The binder covers a mostly helical surface of RNA polymerase factor sigma-70 from Listeria, a hydrophobic patch bordered by charged side chains. All structures and binding effects here are computed predictions, not laboratory measurements.

Target sequence: MYNEAKSFSEGAKSDLTNEREQMNEMDLLTLARGGSTDALEYFFDKYQSIVYWKATQYFLQGAEREDLIQEGMIGLFKAIRDFNPEREASFKSFAEICINRQLLSAVKRGSRKKK

Starting binder, a 94-residue minibinder: SPLRRLLEAFLEEDRDLVERGYAEFLSGGSDDVSPERVLSFYAALSEDESVISSPDHRFSLAFFLVMFRRLMSDDLSEEGERILDAIERRLRRQ

Predicted structure:
Amino acid sequence: MYNEAKSFSEGAKSDLTNEREQMNEMDLLTLARGGSTDALEYFFDKYQSIVYWKATQYFLQGAEREDLIQEGMIGLFKAIRDFNPEREASFKSFAEICINRQLLSAVKRGSRKKK
Amino acid sequence: SPLRRLLEAFLEEDRDLVERGYAEFLSGGSDDVSPERVLSFYAALSEDESVISSPDHRFSLAFFLVMFRRLMSDDLSEEGERILDAIERRLRRQ
């Protein structure tokens, strides 16, 4: 019981921390969009574990893991390009959508090439 | 090939450069895309003032550089590393 109540409290603090991280990430998005490889590396390093995890879930559908990881990173790039805080709740949630969309598209492309 | 897919992804995301890449890599009917030809193409792009002065083109170049390094990591020659470093330095000067 106490651990679950503590989890709810930490969840609320995590939401507040995410708002601060999103503000710092907006500056890095601007730098990345201007051609900063260091800013791009920040996003790739921070979010690559999500890419790896999601790619593994699609691996069992016949695609090679390394190809799917590359596609997921392309999805992350599109999130960096397209994220708009006026239209999206958070960068993380938008990036997850873009990564999933890219992975699904890659699986469909593999199916088409197997004629 | 992962390198061909990376090039396709880059060209899909930067339409102004698609025609340049199309002539160099995609119009010849060959599926073989060598790292050396790709590096030569991107080095030339980074030396083109109309490309390097554009934030959108710099973003596309930066995306390619980061992904190319990750793709080629242990397979890239010292010459290839030097070329990529030179391109990154040109991006930072903008």

Each design changes the parent sequence, meaning the best binder so far, and is compared with it.

Would A62->Y with M67->S disrupt binding? The binder's A62 rests on target G35, and its M67 on target F44, Q70 and M73. Yes, predicted binding suffers badly. Y62 reaches target T37, L40 and E41, but S67 has no lasting contact. Crowding at 62 and a gap at 67 could both contribute.

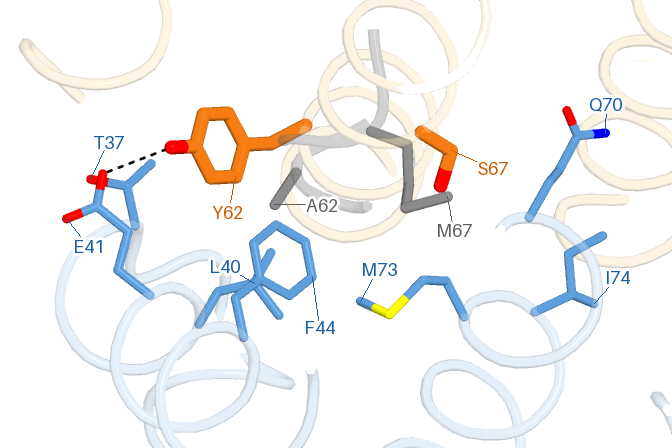
A62->Y and M67->S near target T37, L40, E41, F44 and M73, with old side chains gray, new ones orange and target residues blue. Each close-up shows one of several predicted models, with close polar atoms joined by dashes; the discussion ignores those that don't recur across predictions.

Does R5->D with F63->W make a stronger or weaker binder? R5 forms a salt bridge with target E71, while F63 lies against target I74 and F77. Weaker, the prediction says. W63 keeps both contacts and adds target F44, but D5 loses the bridge and sits near target D67. Repulsion between those acids may be part of the cost.

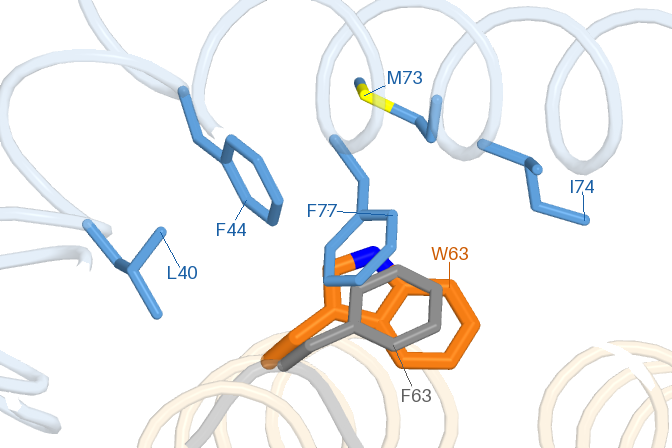
F63->W beside target F44, I74 and F77.

Is F59->W with A62->V affinity-enhancing, affinity-reducing or neutral? F59 nestles among target A32, R33, F77, I80 and R81, and A62 meets target G35. It is predicted to reduce affinity sharply. W59 loses target I80, while V62 adds target T37. Either larger side chain may keep the helix from seating closely.

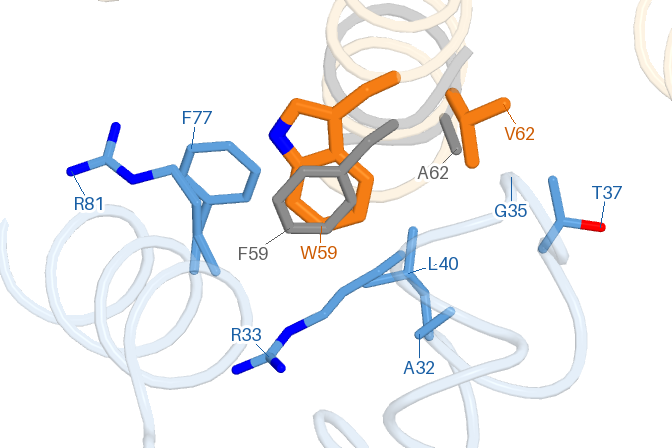
F59->W and A62->V near target A32, R33, G35, T37 and F77.

How does F63->Y with L91->P alter recognition? F63 contacts target I74 and F77, and L91 only grazes target G35 and T37. Modelled recognition worsens. Y63 trades target I74 for F44, and P91 makes no stable contact. The hydroxyl may suit this greasy patch poorly, or proline may disturb its helix.

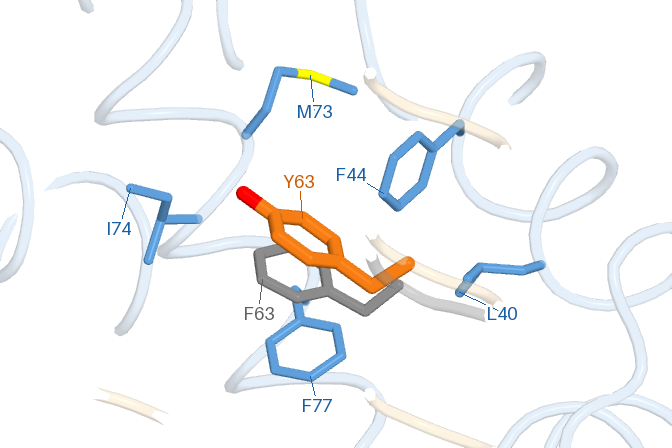
F63->Y among target F44, I74 and F77.

Would E13->K with P55->D disrupt binding? E13 leans on target F77 and pairs with target R81, while P55 brushes target R33 and G34. Yes, binding is predicted to weaken. D55 remains peripheral. K13 keeps the ring contact but puts a positive charge beside target R81, a plausible source of the loss.

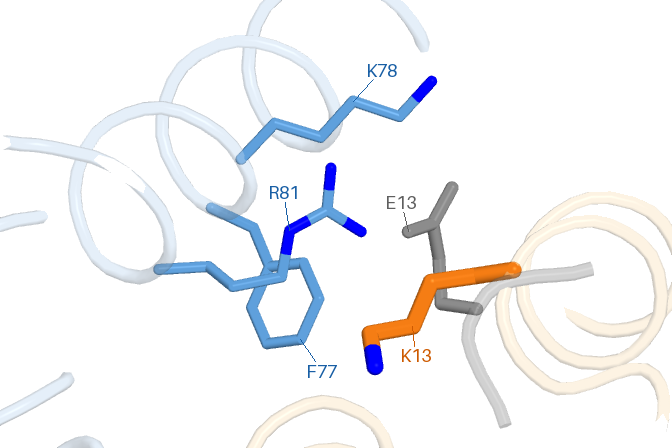
E13->K near target F77, K78 and R81.

Does L6->D with L71->Y bind more strongly or more weakly? Both leucines lie just within reach of target Q70. Neither, it is predicted to be about on par with the parent sequence. D6 loses touch, while Y71 settles against target F44, Q48, I69, Q70 and M73 and hydrogen-bonds to Q48. The binder shifts, gaining a salt bridge to target K78 but losing the one to E71, so gains and losses may cancel.

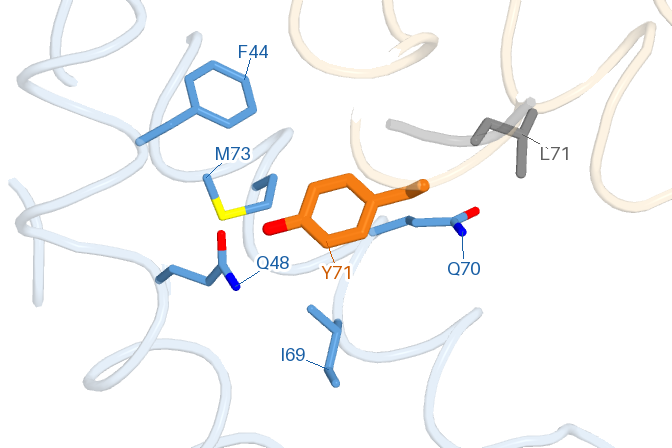
L71->Y beside target F44, Q48, I69, Q70 and M73.

Does F63->L with M67->K raise affinity, lower it or leave it alone? Together, F63 and M67 cover target F44, Q70, M73, I74 and F77. Computed affinity falls steeply. Both replacements contact only target F77. A smaller side chain and a charged one probably leave the hydrophobic patch poorly covered.

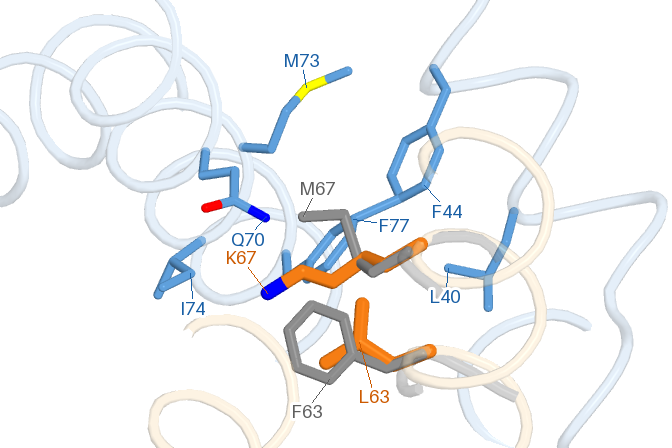
F63->L and M67->K near target F44, M73, I74 and F77.

What does L6->F with P55->A do to recognition? L6 skims target Q70, and P55 skims target R33 and G34. Predicted recognition is essentially unchanged. A55 stays marginal, and F6 finds target I74. However, the binder's P2 loses its backbone hydrogen bond to target Q70 and its R5 switches from target E71 to D67, perhaps offsetting the added packing.

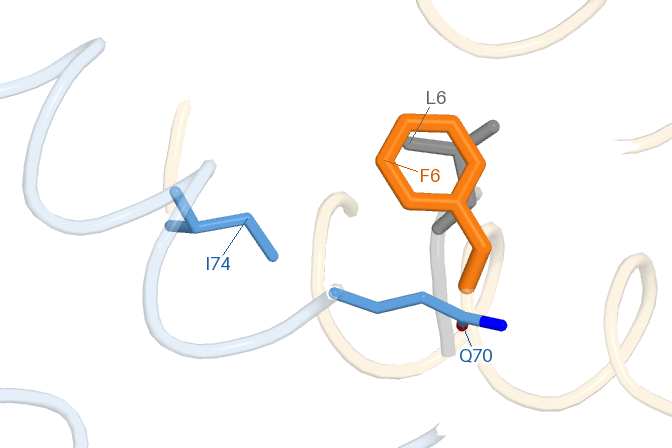
L6->F near target Q70 and I74.

Would F59->L with F63->D disrupt binding? These two rings flank target F77, with F59 also reaching target I80 and F63 reaching I74. Yes, predicted binding is far worse. The binder cannot be placed reliably, so its new contacts are unknown. Removing both rings and putting an acid against a hydrophobic surface likely undermines the core.

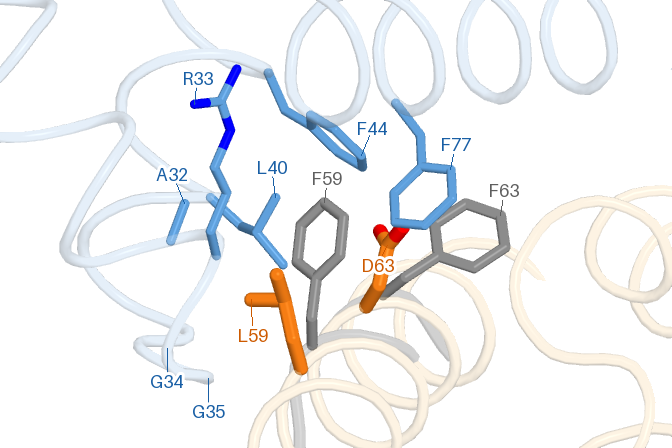
F59->L and F63->D, laid onto the parent sequence's pose, near target A32, L40, F44 and F77.

Is the design with R58->H and A62->Y stronger or weaker? R58 hydrogen-bonds to the backbone of target G34, and A62 sits on target G35. It is predicted to be much weaker. H58 loses that bond. Y62 presses on target T37 and L40, while the binder's V66 and M67 both shed contacts, suggesting that bulk at 62 props the helix away.

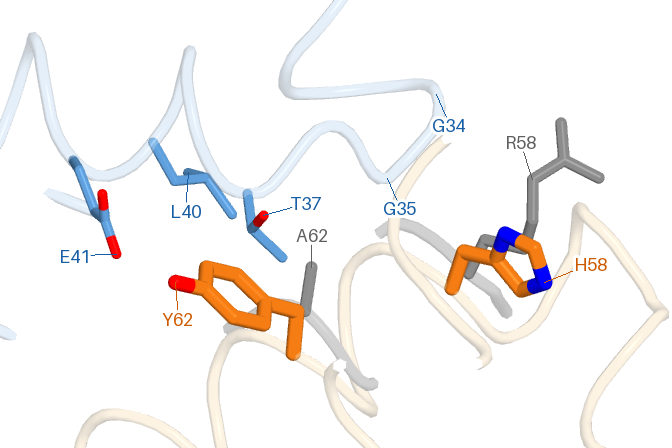
R58->H and A62->Y beside target G34, G35, T37 and L40.

Where does R15->P with V66->I fall: enhancing, reducing or neutral? R15 has no persistent target contact, while V66 touches target T37, L40, E41 and F44. Predicted affinity is enhanced, and this becomes the parent sequence. I66 keeps all but T37, and the binder's L6, F59 and S60 gain contacts with target Q70, L40 and F77, respectively. Isoleucine may fill the site better, though P15, still off the interface, could help by shaping the binder.

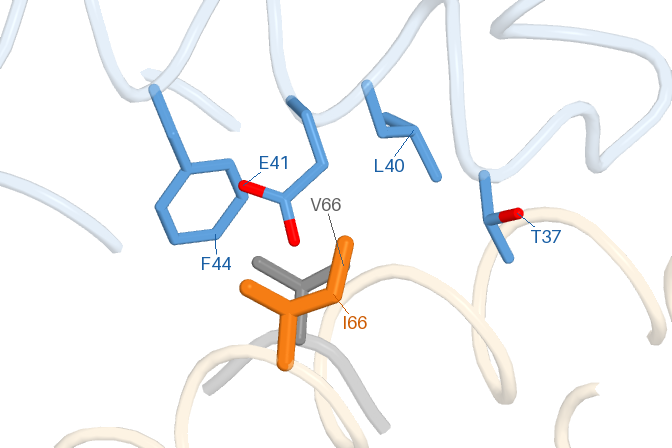
V66->I against target T37, L40, E41 and F44.

How does E13->D with M67->Q affect recognition? E13 now lies on target F77 and bridges to target K78 and R81, while M67 covers target F44, Q70 and M73. Recognition is predicted to stay about the same. D13 hardly reaches target R81, so the bridges seem dispensable. Q67 retains target F44 and M73, perhaps because it is uncharged and close to methionine in length.

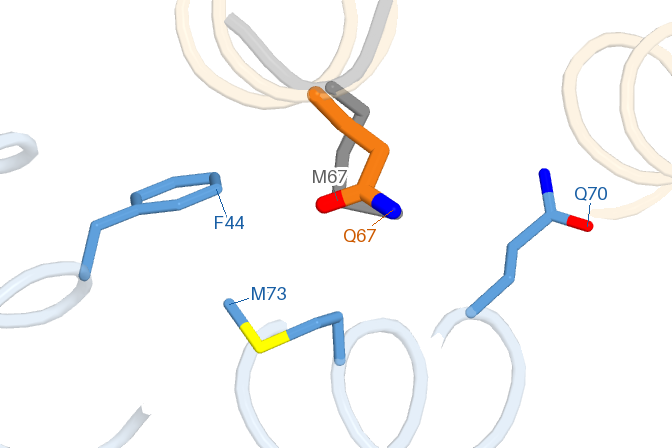
M67->Q beside target F44, Q70 and M73.

Would P55->S with S60->D disrupt binding? P55 brushes target R33, G34 and G35, and S60 touches target F77. No, modelled binding looks undisturbed. S55 makes only glancing contact and D60 still meets target F77. Both positions probably lie near enough to the rim to accept polar groups.

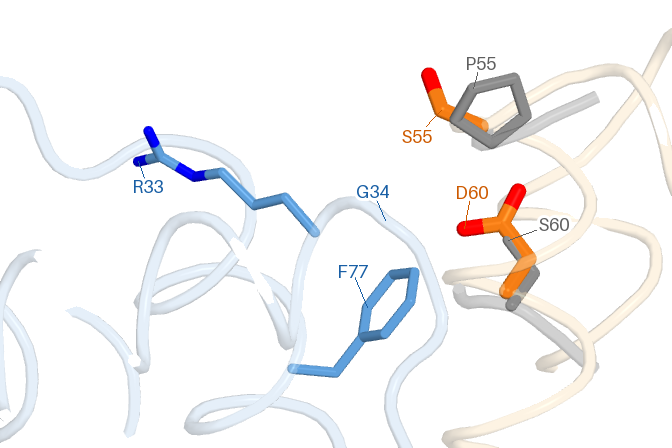
P55->S and S60->D near target R33, G34 and F77.

Is E13->Q with R58->M a stronger or weaker combination? E13 pairs with target K78 and R81, and R58 bonds to the backbone of target G34. Neither, predicted binding roughly matches the parent sequence. Q13 stays on target F77 and hydrogen-bonds to R81, while M58 gives up the backbone bond. That bond appears optional, which points to tyrosine as the likelier problem in the earlier R58->H, A62->Y design.

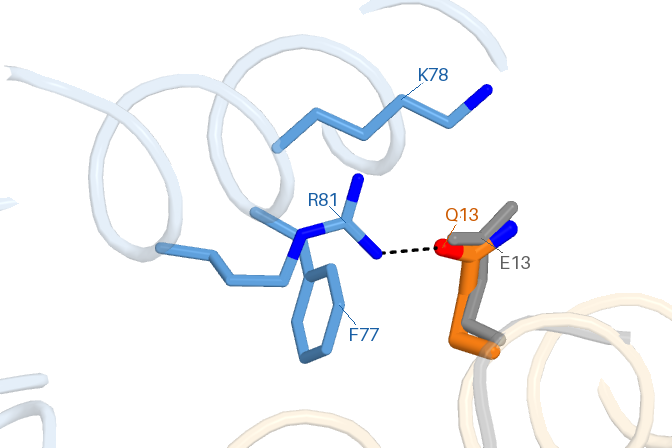
E13->Q beside target F77, K78 and R81.

Is E13->Y with F64->L enhancing, reducing or neutral for affinity? Both old residues touch target F77, and E13 also makes its two salt bridges. The prediction is affinity-reducing. Y13 lies against target F77 and R81 without the bridges, L64 loses contact, and the binder's S60 also leaves F77. Since the bridges seemed expendable, tyrosine's bulk or the missing ring at 64 is the likelier cause.

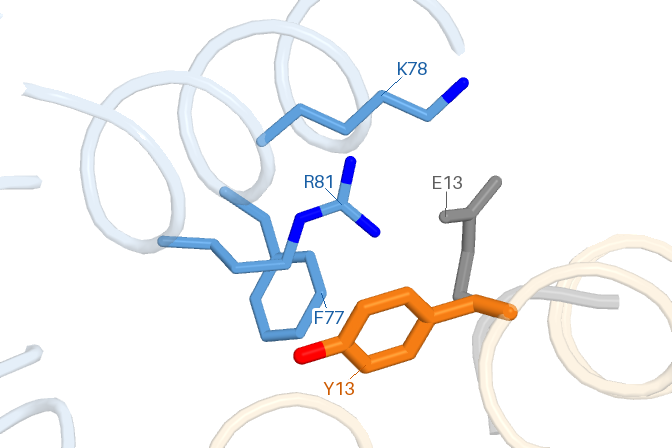
E13->Y near target F77, K78 and R81.

How does P2->Q with V38->A change recognition? P2 makes a backbone hydrogen bond to target Q70, while V38 has no regular target contact. Predicted recognition improves, and both changes are kept. Q2 retains that bond, adds another to Q70, and lies against target E66, hydrogen-bonding to its backbone. The amide plausibly suits this polar edge, though A38 could contribute from outside the interface.

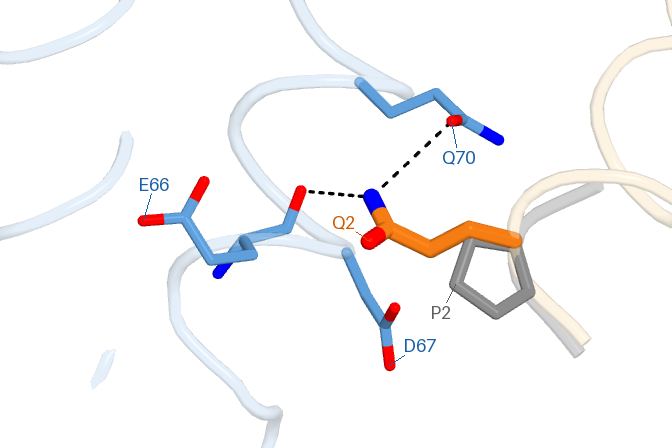
P2->Q beside target E66, D67 and Q70.

That design is the best overall, carrying P2->Q, R15->P, V38->A and V66->I. It is predicted to bind far better than the start, with a confidently modelled interface.

Final binder: SQLRRLLEAFLEEDPDLVERGYAEFLSGGSDDVSPERALSFYAALSEDESVISSPDHRFSLAFFLIMFRRLMSDDLSEEGERILDAIERRLRRQ

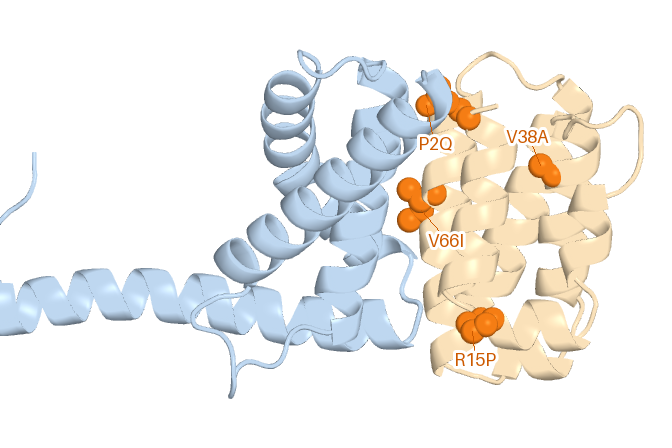
The final complex, with the target pale blue, the binder pale orange and side chains that differ from the start as orange spheres.

The predictions favor a closely fitted hydrophobic core over target L40, F44, M73, F77 and I80. On the binder, that means phenylalanine at 59, 63 and probably 64, a small alanine at 62 against target G35, isoleucine at 66, and a long, uncharged side chain at 67. Every design that replaces F59, A62 or F63 fares worse, although each carries a second change.

Around the core, the favored design offers polar partners: its Q2 for target E66 and Q70, R5 for target E71, R70 for target E41 and D45, and R92 for target D38. Binder position 13, facing target K78 and R81, accepts an acid or an amide, and positions 6, 55, 58 and 60 allow some variety. The predictions argue against bulk at 62, charge at 63 or 67, and like charges facing each other, as with aspartate at 5 or lysine at 13.